Researcher: The target is a DUF3168 domain-containing protein from Mesorhizobium, possibly just one domain of it. Where is the site?

Modeller: It spans the target's strand from Arg119 to Tyr122, the following loop through Thr127, loop residues around Asp73 and Asn79, and a helix bearing Leu84 and Arg88. All structures and outcomes here are computed, not measured.

Researcher: The target sequence is MAAPERELVGVATAFLRSCAPLTALVGTSIFFRPQPTLTPPYVSVDDAYTTRVDAQCISGVLVTLNVHVWTDDSHPLPNGGGALQDARAIAFEVSNALHHAALTLPTSTLVTIAHKGTRVFYDTDGTTGHGVVSFEAIVNF

The starting binder, a nanobody numbered sequentially along its chain, is QVQLQESGGGLVQPGGSLRLSCAASGSISSLYSVGWYRQPPGKQREWVATITGDGTTRYADSVKGRFAISRDNAKNTVYLQMNDLKPEDTAVYYCNARYDYLESWGQGTQVTVSS

Computed backbone of the complex, before any changes:
Amino acid sequence: MAAPERELVGVATAFLRSCAPLTALVGTSIFFRPQPTLTPPYVSVDDAYTTRVDAQCISGVLVTLNVHVWTDDSHPLPNGGGALQDARAIAFEVSNALHHAALTLPTSTLVTIAHKGTRVFYDTDGTTGHGVVSFEAIVNF
Amino acid sequence: QVQLQESGGGLVQPGGSLRLSCAASGSISSLYSVGWYRQPPGKQREWVATITGDGTTRYADSVKGRFAISRDNAKNTVYLQMNDLKPEDTAVYYCNARYDYLESWGQGTQVTVSS
């Protein structure tokens, strides 16, 4: 049995690749972990953190999951307003896709997943847009 | 909040030149990057050029080699020198200042390239 958080990350990544509103913006550029040679726009699903919660009549973990969005001025979305607005648009579709998503995991059970916040900013080079879309999930096993 | 005002637009023949200015009403420090965008008639706003706080410049492929962006931090002003202008450069040109999650837009200046 894979760890519950690893099951969640894998299924969430595949699910994002199936979401038409998101793929209309980034195509197939949705990956697990950042890749240093990728050209924006793209989405990378980060490693998850876990905390065990089985002391509360539930056997499971609390999973914290971050999804990163990368854009730049040089590769605008078709109807884009710059890297920051492009990152906001992509981050919105990521949050919509996963918020309360009903995902089927291979051996674990997703109880809930909820969008917890989004932060979008230009990075220090002033030309790259970066979004961080944060989720919390409860996974029983 | 920084407020921005563009100037220097006008009517010019193909092959001509214009210099746009973007004046800021507050101090723009070396932390701010300043970009130029344009909105052609009936089309969406598109990126043209950016100058970072440290002076690094970047250009859209459609203007590279013809446009030059520069900044004078002492005057709180950014310039866009536009050379070898073409009819497809006709647009309202906007400047934009950004730092982290902050972003300000000017009101725009019209550039028309027509014979």

Each mutant is built on, and compared with, the best design so far. Edited residues are the binder's, and the partners they touch are the target's.

The first mutant has p.Ser33Arg and p.Asp100Ser. Ser33 in CDR1 rests against Gly126, and Asp100 in CDR3 hydrogen-bonds to Tyr122, backbone to backbone. True or false: predicted binding weakens.

Modeller: True, by a lot, and no reliable pose emerges. Arginine may crowd the target's loop, but the two edits cannot be separated.

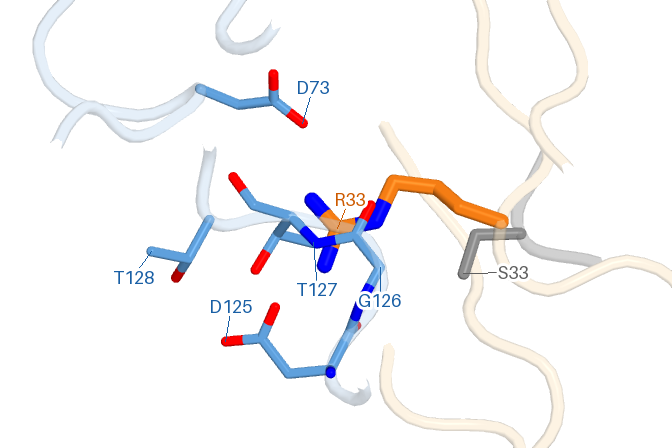
p.Ser33Arg, overlaid on the earlier pose near target Asp73 and Gly126, with old side chains gray, new ones orange and target residues blue. Dashes in these pictures mark polar contacts in a single prediction; the text goes by what most predictions agree on, which may be fewer bonds.

Researcher: Tyr101 in CDR3 only grazes Leu84, Arg88, Val120 and Phe121. Does p.Tyr101Met weaken the interaction?

Modeller: Yes, sharply in the prediction, leaving the binder's placement uncertain. Such light contacts don't explain that; perhaps the ring supports CDR3's shape.

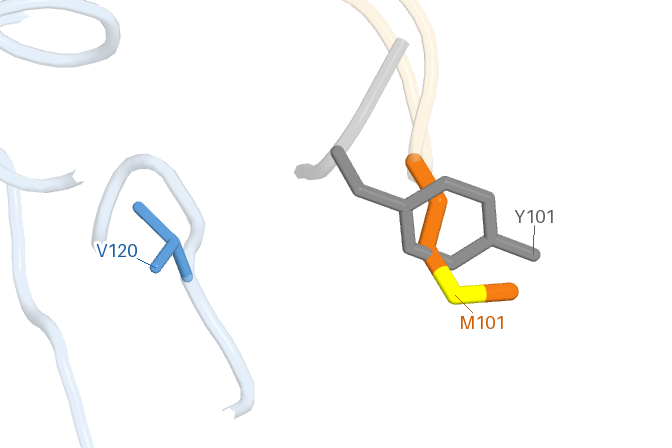
p.Tyr101Met, overlaid on the earlier pose beside target Val120.

Researcher: In CDR2, Thr52 brushes Asp125 and Thr127, while Thr56 has no steady partner. Should p.Thr52Tyr with p.Thr56Leu keep, gain or lose binding?

Modeller: It is expected to lose a great deal, with no dependable pose. Tyrosine may be too bulky beside that loop, though leucine could contribute.

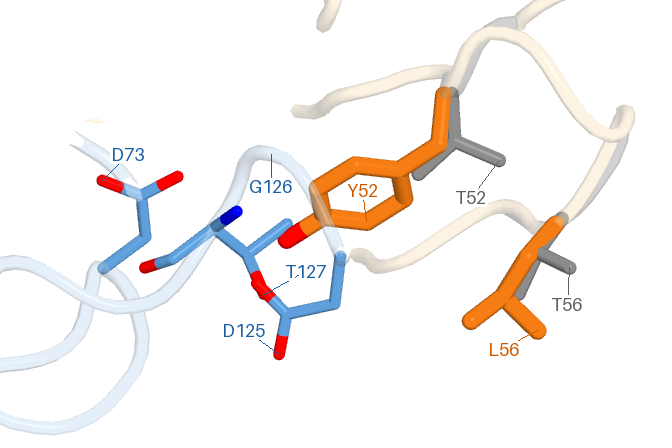
p.Thr52Tyr and p.Thr56Leu, overlaid on the earlier pose near target Asp125 and Thr127.

Researcher: Next come p.Ser33Thr, p.Arg58Asn, p.Asp100Phe and p.Glu103Met. Ser33 and Asp100 sit as before, Arg58 in CDR2 hydrogen-bonds to Thr127, and Glu103 in CDR3 touches Leu84 and hydrogen-bonds to Tyr122. True or false: this makes a weaker binder.

Modeller: True, far weaker by prediction, and its pose is unresolved. Losing polar side chains at 58 and 103 could matter, but no edit is isolated.

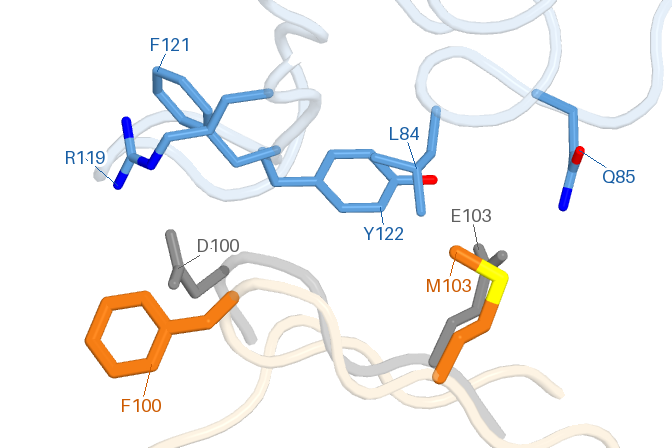
p.Asp100Phe and p.Glu103Met, overlaid on the earlier pose near target Leu84, Phe121 and Tyr122.

Researcher: Do p.Thr52Gln, p.Arg58Leu, p.Asp100Leu and p.Glu103Arg, at positions facing Asp125, Thr127, Tyr122 and Leu84, weaken the interaction?

Modeller: Yes, the predicted loss is large, and no trustworthy complex forms. Among several possible causes, Arg103 would bring positive charge toward the target's Arg88.

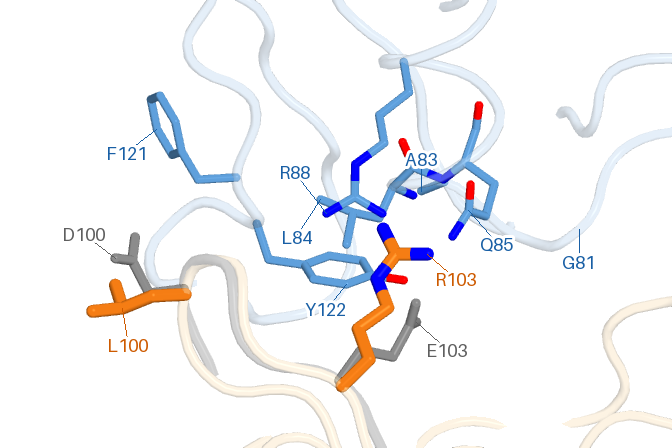
p.Glu103Arg and p.Asp100Leu, overlaid on the earlier pose near target Leu84, Arg88 and Tyr122.

Researcher: Tyr32 in CDR1 has no steady contact. What is expected of p.Tyr32Leu: keep, gain or lose?

Modeller: A predicted gain, making this the best design so far. Leu32 settles against Gly126, the binder's Ser33 gains a hydrogen bond to that glycine's backbone, and its Tyr101 now leans on the target's Phe121. The smaller side chain probably lets CDR1 seat closer.

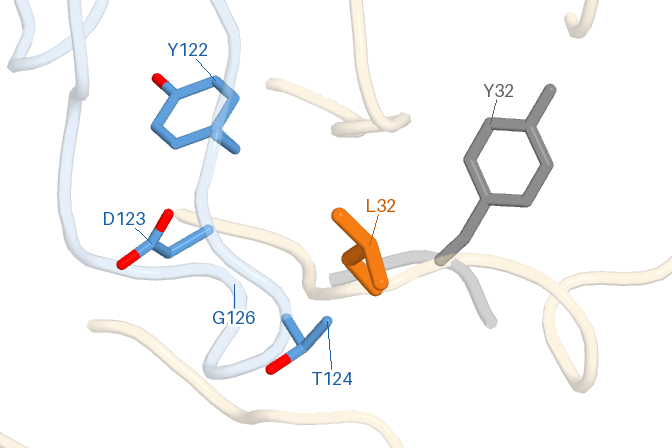
p.Tyr32Leu beside target Tyr122 and Gly126.

Researcher: Consider p.Leu32Ile, p.Asp100Ser, p.Tyr101Phe and p.Glu103Gln. The old residues meet Gly126, Tyr122's backbone, Phe121, and Leu84 with Tyr122, respectively. True or false: binding weakens.

Modeller: True, it is modelled as much weaker, without a credible pose. The edits look mild, but together they remove two negative charges and a hydroxyl, and the culprit is unclear.

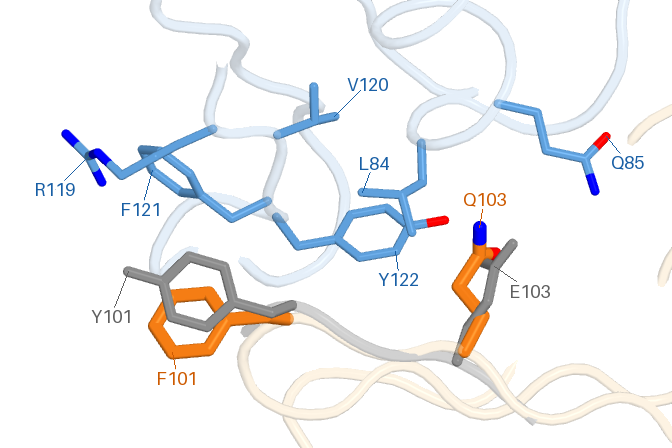
p.Tyr101Phe and p.Glu103Gln, overlaid on the earlier pose near target Leu84, Phe121 and Tyr122.

Researcher: In CDR3, Arg98 forms a salt bridge with Asp73, lies against Tyr122 and hydrogen-bonds to Gly126's backbone, while Tyr99 skims Tyr122. Does p.Arg98Met with p.Tyr99Leu weaken the interaction?

Modeller: Yes, severely in the prediction, and the pose becomes unreliable. Methionine cannot replace arginine's charge or hydrogen-bond donors, a plausible cause, although position 99 changes too.

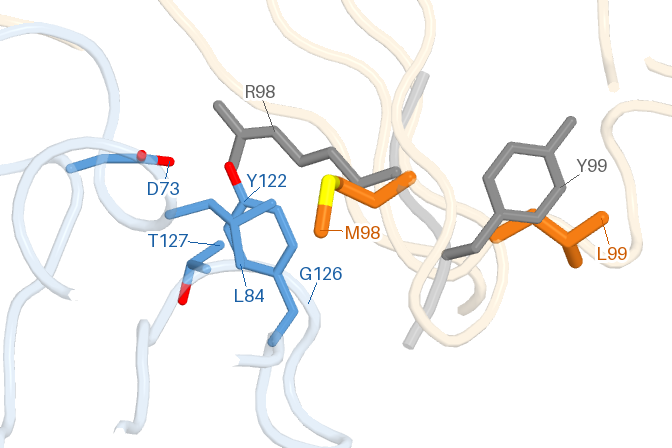
p.Arg98Met and p.Tyr99Leu, overlaid on the earlier pose near target Asp73, Tyr122 and Gly126.

Researcher: Gly53 in CDR2 has no steady partner, and Asp100 pairs with Tyr122's backbone. Would p.Gly53Arg with p.Asp100Glu keep, gain or lose binding?

Modeller: It is predicted to gain, and both edits carry forward. Glu100 keeps the backbone bond and reaches Phe121, Arg53 finds no steady partner, and the binder's Thr50 loses its hydrogen bond to the target's Asp73. Glutamate's extra length may help, but neither edit is tested alone.

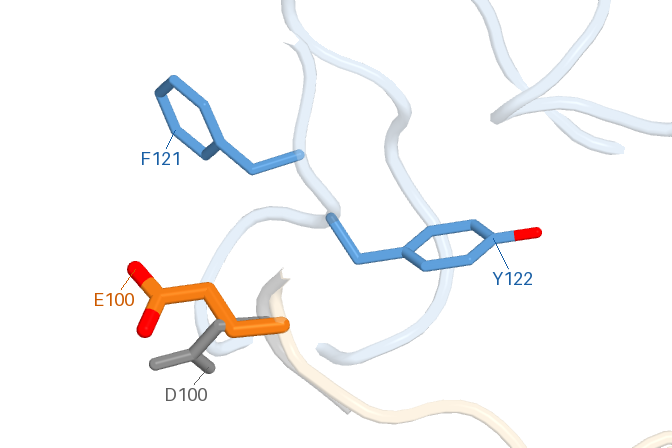
p.Asp100Glu beside target Phe121 and Tyr122.

Researcher: Now take p.Ser33Ile, p.Arg98His, p.Glu100Tyr and p.Tyr101Lys. Ser33 bonds to Gly126, Arg98 to Asp73, Tyr122 and Gly126, and Glu100 to Tyr122; Tyr101 touches Phe121 and has a backbone hydrogen bond with Arg88. True or false: the binder weakens.

Modeller: True, predicted binding falls steeply, with no convincing placement. Isoleucine lacks serine's hydroxyl, and histidine is short and mostly neutral, so several anchors may fail together.

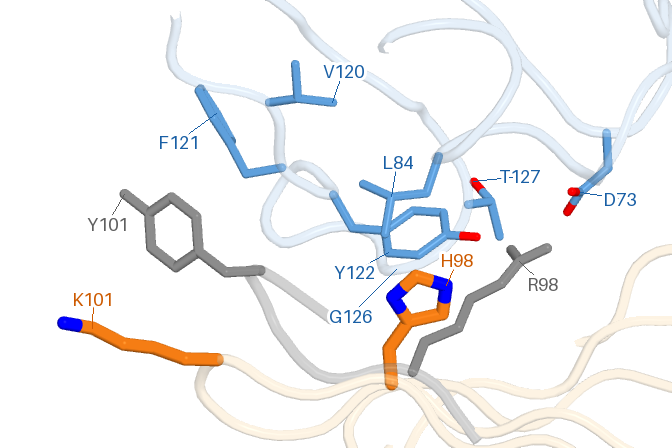
p.Arg98His and p.Tyr101Lys, overlaid on the earlier pose near target Asp73, Phe121 and Tyr122.

Researcher: Ile28 and Val34 in CDR1 lack steady contacts, Leu102 in CDR3 grazes Leu84, and Glu103 touches Leu84 and Tyr122, hydrogen-bonding to the latter. Do p.Ile28Val, p.Val34Thr, p.Leu102Tyr and p.Glu103Asp weaken the interaction?

Modeller: No, it is predicted to tighten, and all four join the best design so far. Asp103 still bonds to and touches Tyr122, Tyr102 brushes Leu84 and Tyr122, and Val28 and Thr34 make no steady contact. The binder's Leu32 loses a contact with Tyr122. These contacts don't explain the gain.

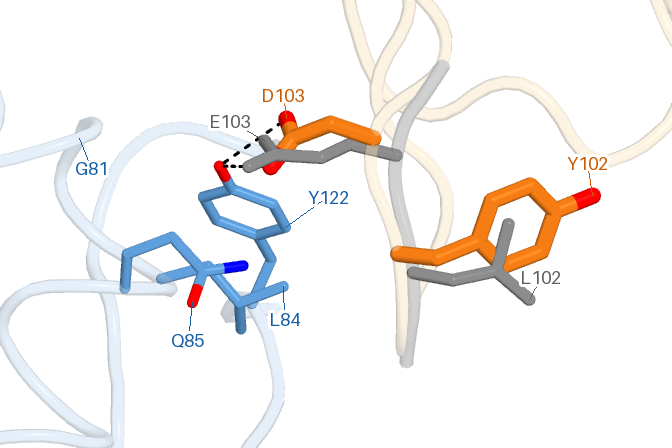
p.Glu103Asp and p.Leu102Tyr near target Leu84 and Tyr122.

Researcher: With Arg98 holding Asp73, Tyr122 and Gly126, and Tyr101 meeting Arg88 and Phe121, should p.Arg98Trp with p.Tyr101Asp keep, gain or lose binding?

Modeller: It is expected to lose heavily, and the binder moves to a different pose. Trp98 lies against the target's Thr13, Ala14 and Arg17, while Asp101 forms a salt bridge with its Arg6 and touches its Phe32. Losing the original anchors probably drives the move.

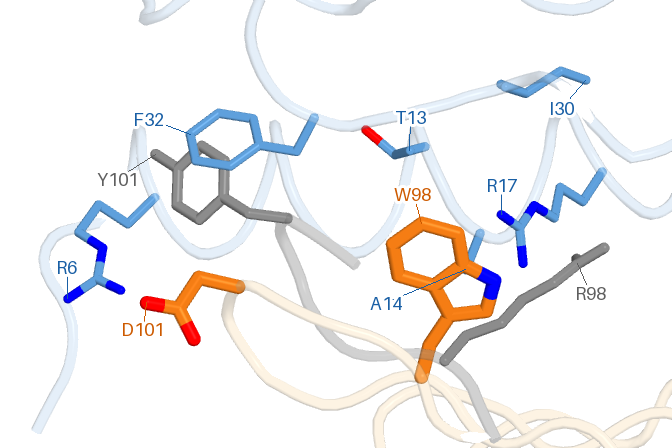
p.Arg98Trp and p.Tyr101Asp, with the old binder overlaid on the new pose, near target Arg6, Arg17 and Phe32.

Researcher: Leu32 and Ser33 both touch Gly126, and Ser33 bonds to its backbone. True or false: p.Leu32Met with p.Ser33Gly makes a weaker binder.

Modeller: True, as predicted. Met32 touches Tyr122, Thr124 and Gly126, but Gly33 has no steady contact. The lost serine bond may outweigh methionine's wider reach.

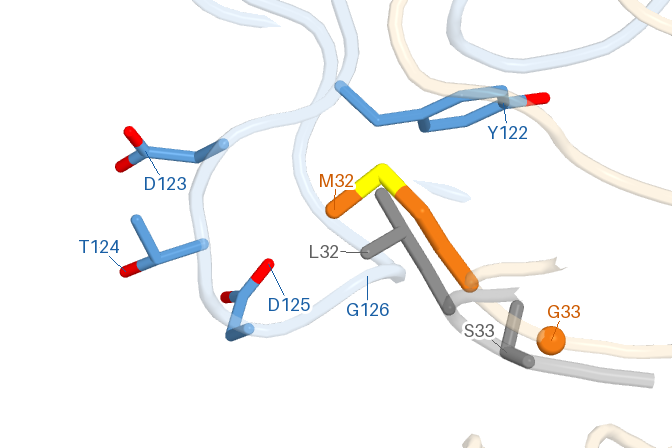
p.Leu32Met and p.Ser33Gly near target Tyr122, Thr124 and Gly126.

Researcher: Ser33 bonds to Gly126, Thr50 in CDR2 skims Asp73 and Thr127, Thr52 rests on Asp125, and Tyr102 brushes Leu84 and Tyr122. Do p.Ser33Phe, p.Thr50Ser, p.Thr52Ser and p.Tyr102Arg weaken the interaction?

Modeller: Yes, greatly in the prediction, with no settled pose. Phenylalanine may not fit serine's space, though the other edits could share the blame.

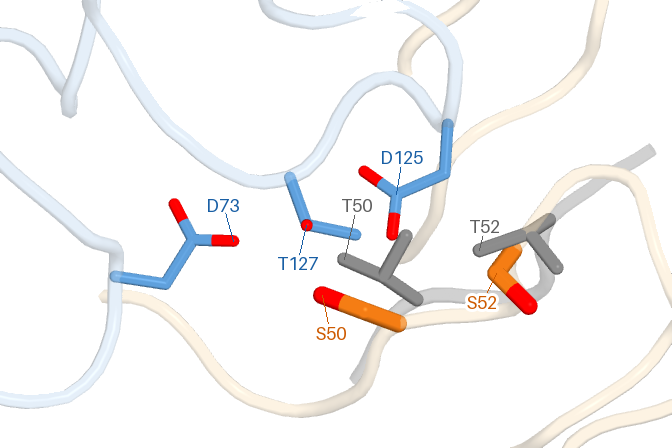
p.Thr52Ser and p.Thr50Ser, overlaid on the earlier pose near target Asp73, Asp125 and Thr127.

Researcher: Asp103 touches and hydrogen-bonds to Tyr122. Is p.Asp103Asn likely to keep, gain or lose binding?

Modeller: It is predicted to lose binding. Asn103 keeps the hydrogen bond but not the packing, and the binder's framework Gln44 loses its bond to the backbone of the target's Asn79. The two side chains are similar in size, which suggests the negative charge matters.

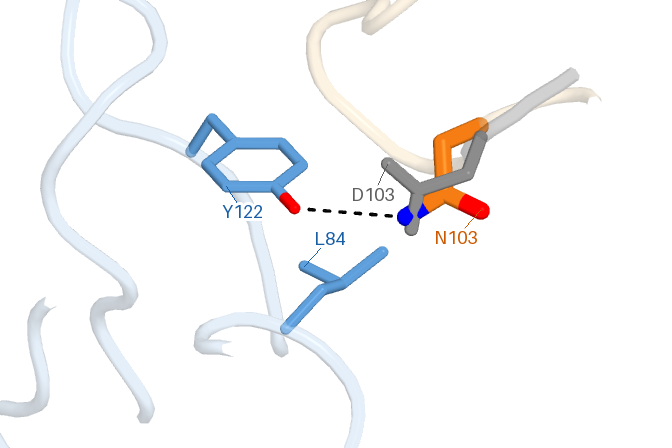
p.Asp103Asn near target Leu84 and Tyr122.

Researcher: Ser33 still touches Gly126 and bonds to its backbone. True or false: p.Ser33Arg alone weakens binding.

Modeller: True, and the predicted drop is large. Arg33 keeps both contacts and adds a salt bridge with Asp73. In the binder's framework, Tyr37 gains packing against Asp73 but leaves Gly82, Trp47 leaves Asp73, and Gln44 loses its bond to Asn79. The long side chain seems to displace the framework, costing more than the bridge earns.

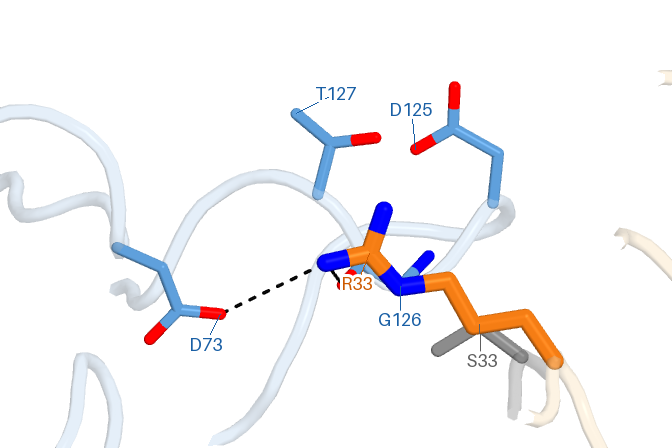
p.Ser33Arg near target Asp73 and Gly126.

Researcher: Leu32 rests against Gly126. Does p.Leu32Ile alone weaken the interaction?

Modeller: Yes, the modelled interaction weakens, although Ile32 touches both Tyr122 and Gly126. The contacts don't explain it; branching nearer the backbone may suit CDR1 less well.

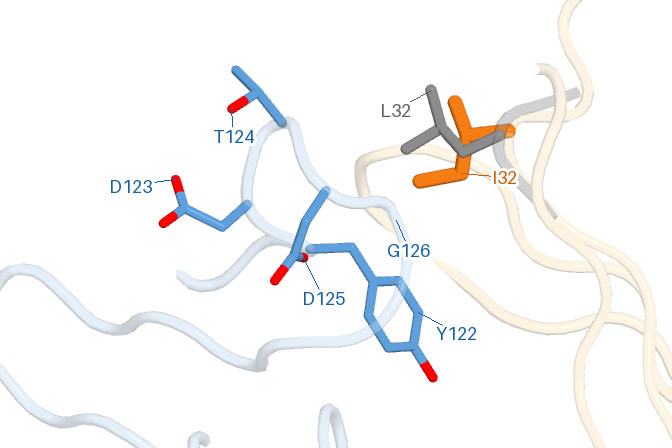
p.Leu32Ile near target Tyr122 and Gly126.

Researcher: Which design is best overall?

Modeller: The one carrying p.Ile28Val, p.Tyr32Leu, p.Val34Thr, p.Gly53Arg, p.Asp100Glu, p.Leu102Tyr and p.Glu103Asp. It is predicted to bind far better than the start, with a confidently modelled interface.

Its sequence is QVQLQESGGGLVQPGGSLRLSCAASGSVSSLLSTGWYRQPPGKQREWVATITRDGTTRYADSVKGRFAISRDNAKNTVYLQMNDLKPEDTAVYYCNARYEYYDSWGQGTQVTVSS

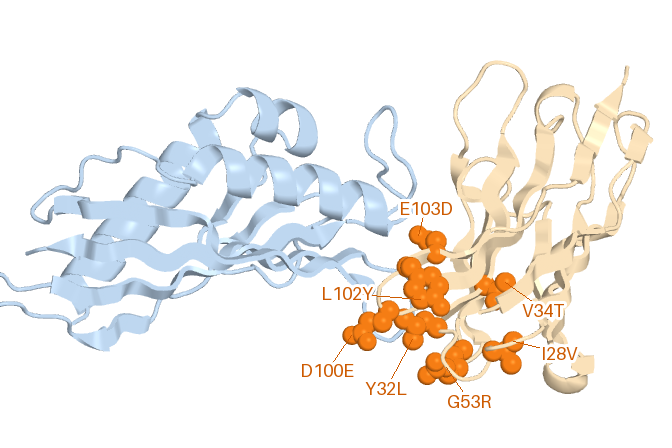
The final complex, with the target pale blue, the binder pale orange and side chains that differ from the start as orange spheres.

Researcher: What does this target want from a binder?

Modeller: The predictions favor a grip on the target's Asp73, Tyr122 and Gly126. The binder's Arg98 reaches all three, though it is never changed alone. Against Gly126, they favor leucine at 32 and a small hydrogen-bonding serine at 33. Along the target's strand, they favor aromatic Tyr101 against Phe121 and an acidic residue at 103 bonding to Tyr122. Glu100 pairs with Tyr122 through its backbone, so its side-chain needs are less certain.

Around that core, the binder's Tyr37, Gln44 and Trp47 hold the target's loop residues between Asp73 and Gly82, while Thr52 and Arg58 cover Asp125 and Thr127. The predictions argue against bulk at 33, tyrosine or isoleucine at 32, methionine at 101, neutralizing 103, replacing Arg98, and adding a salt bridge at the expense of the surrounding fit.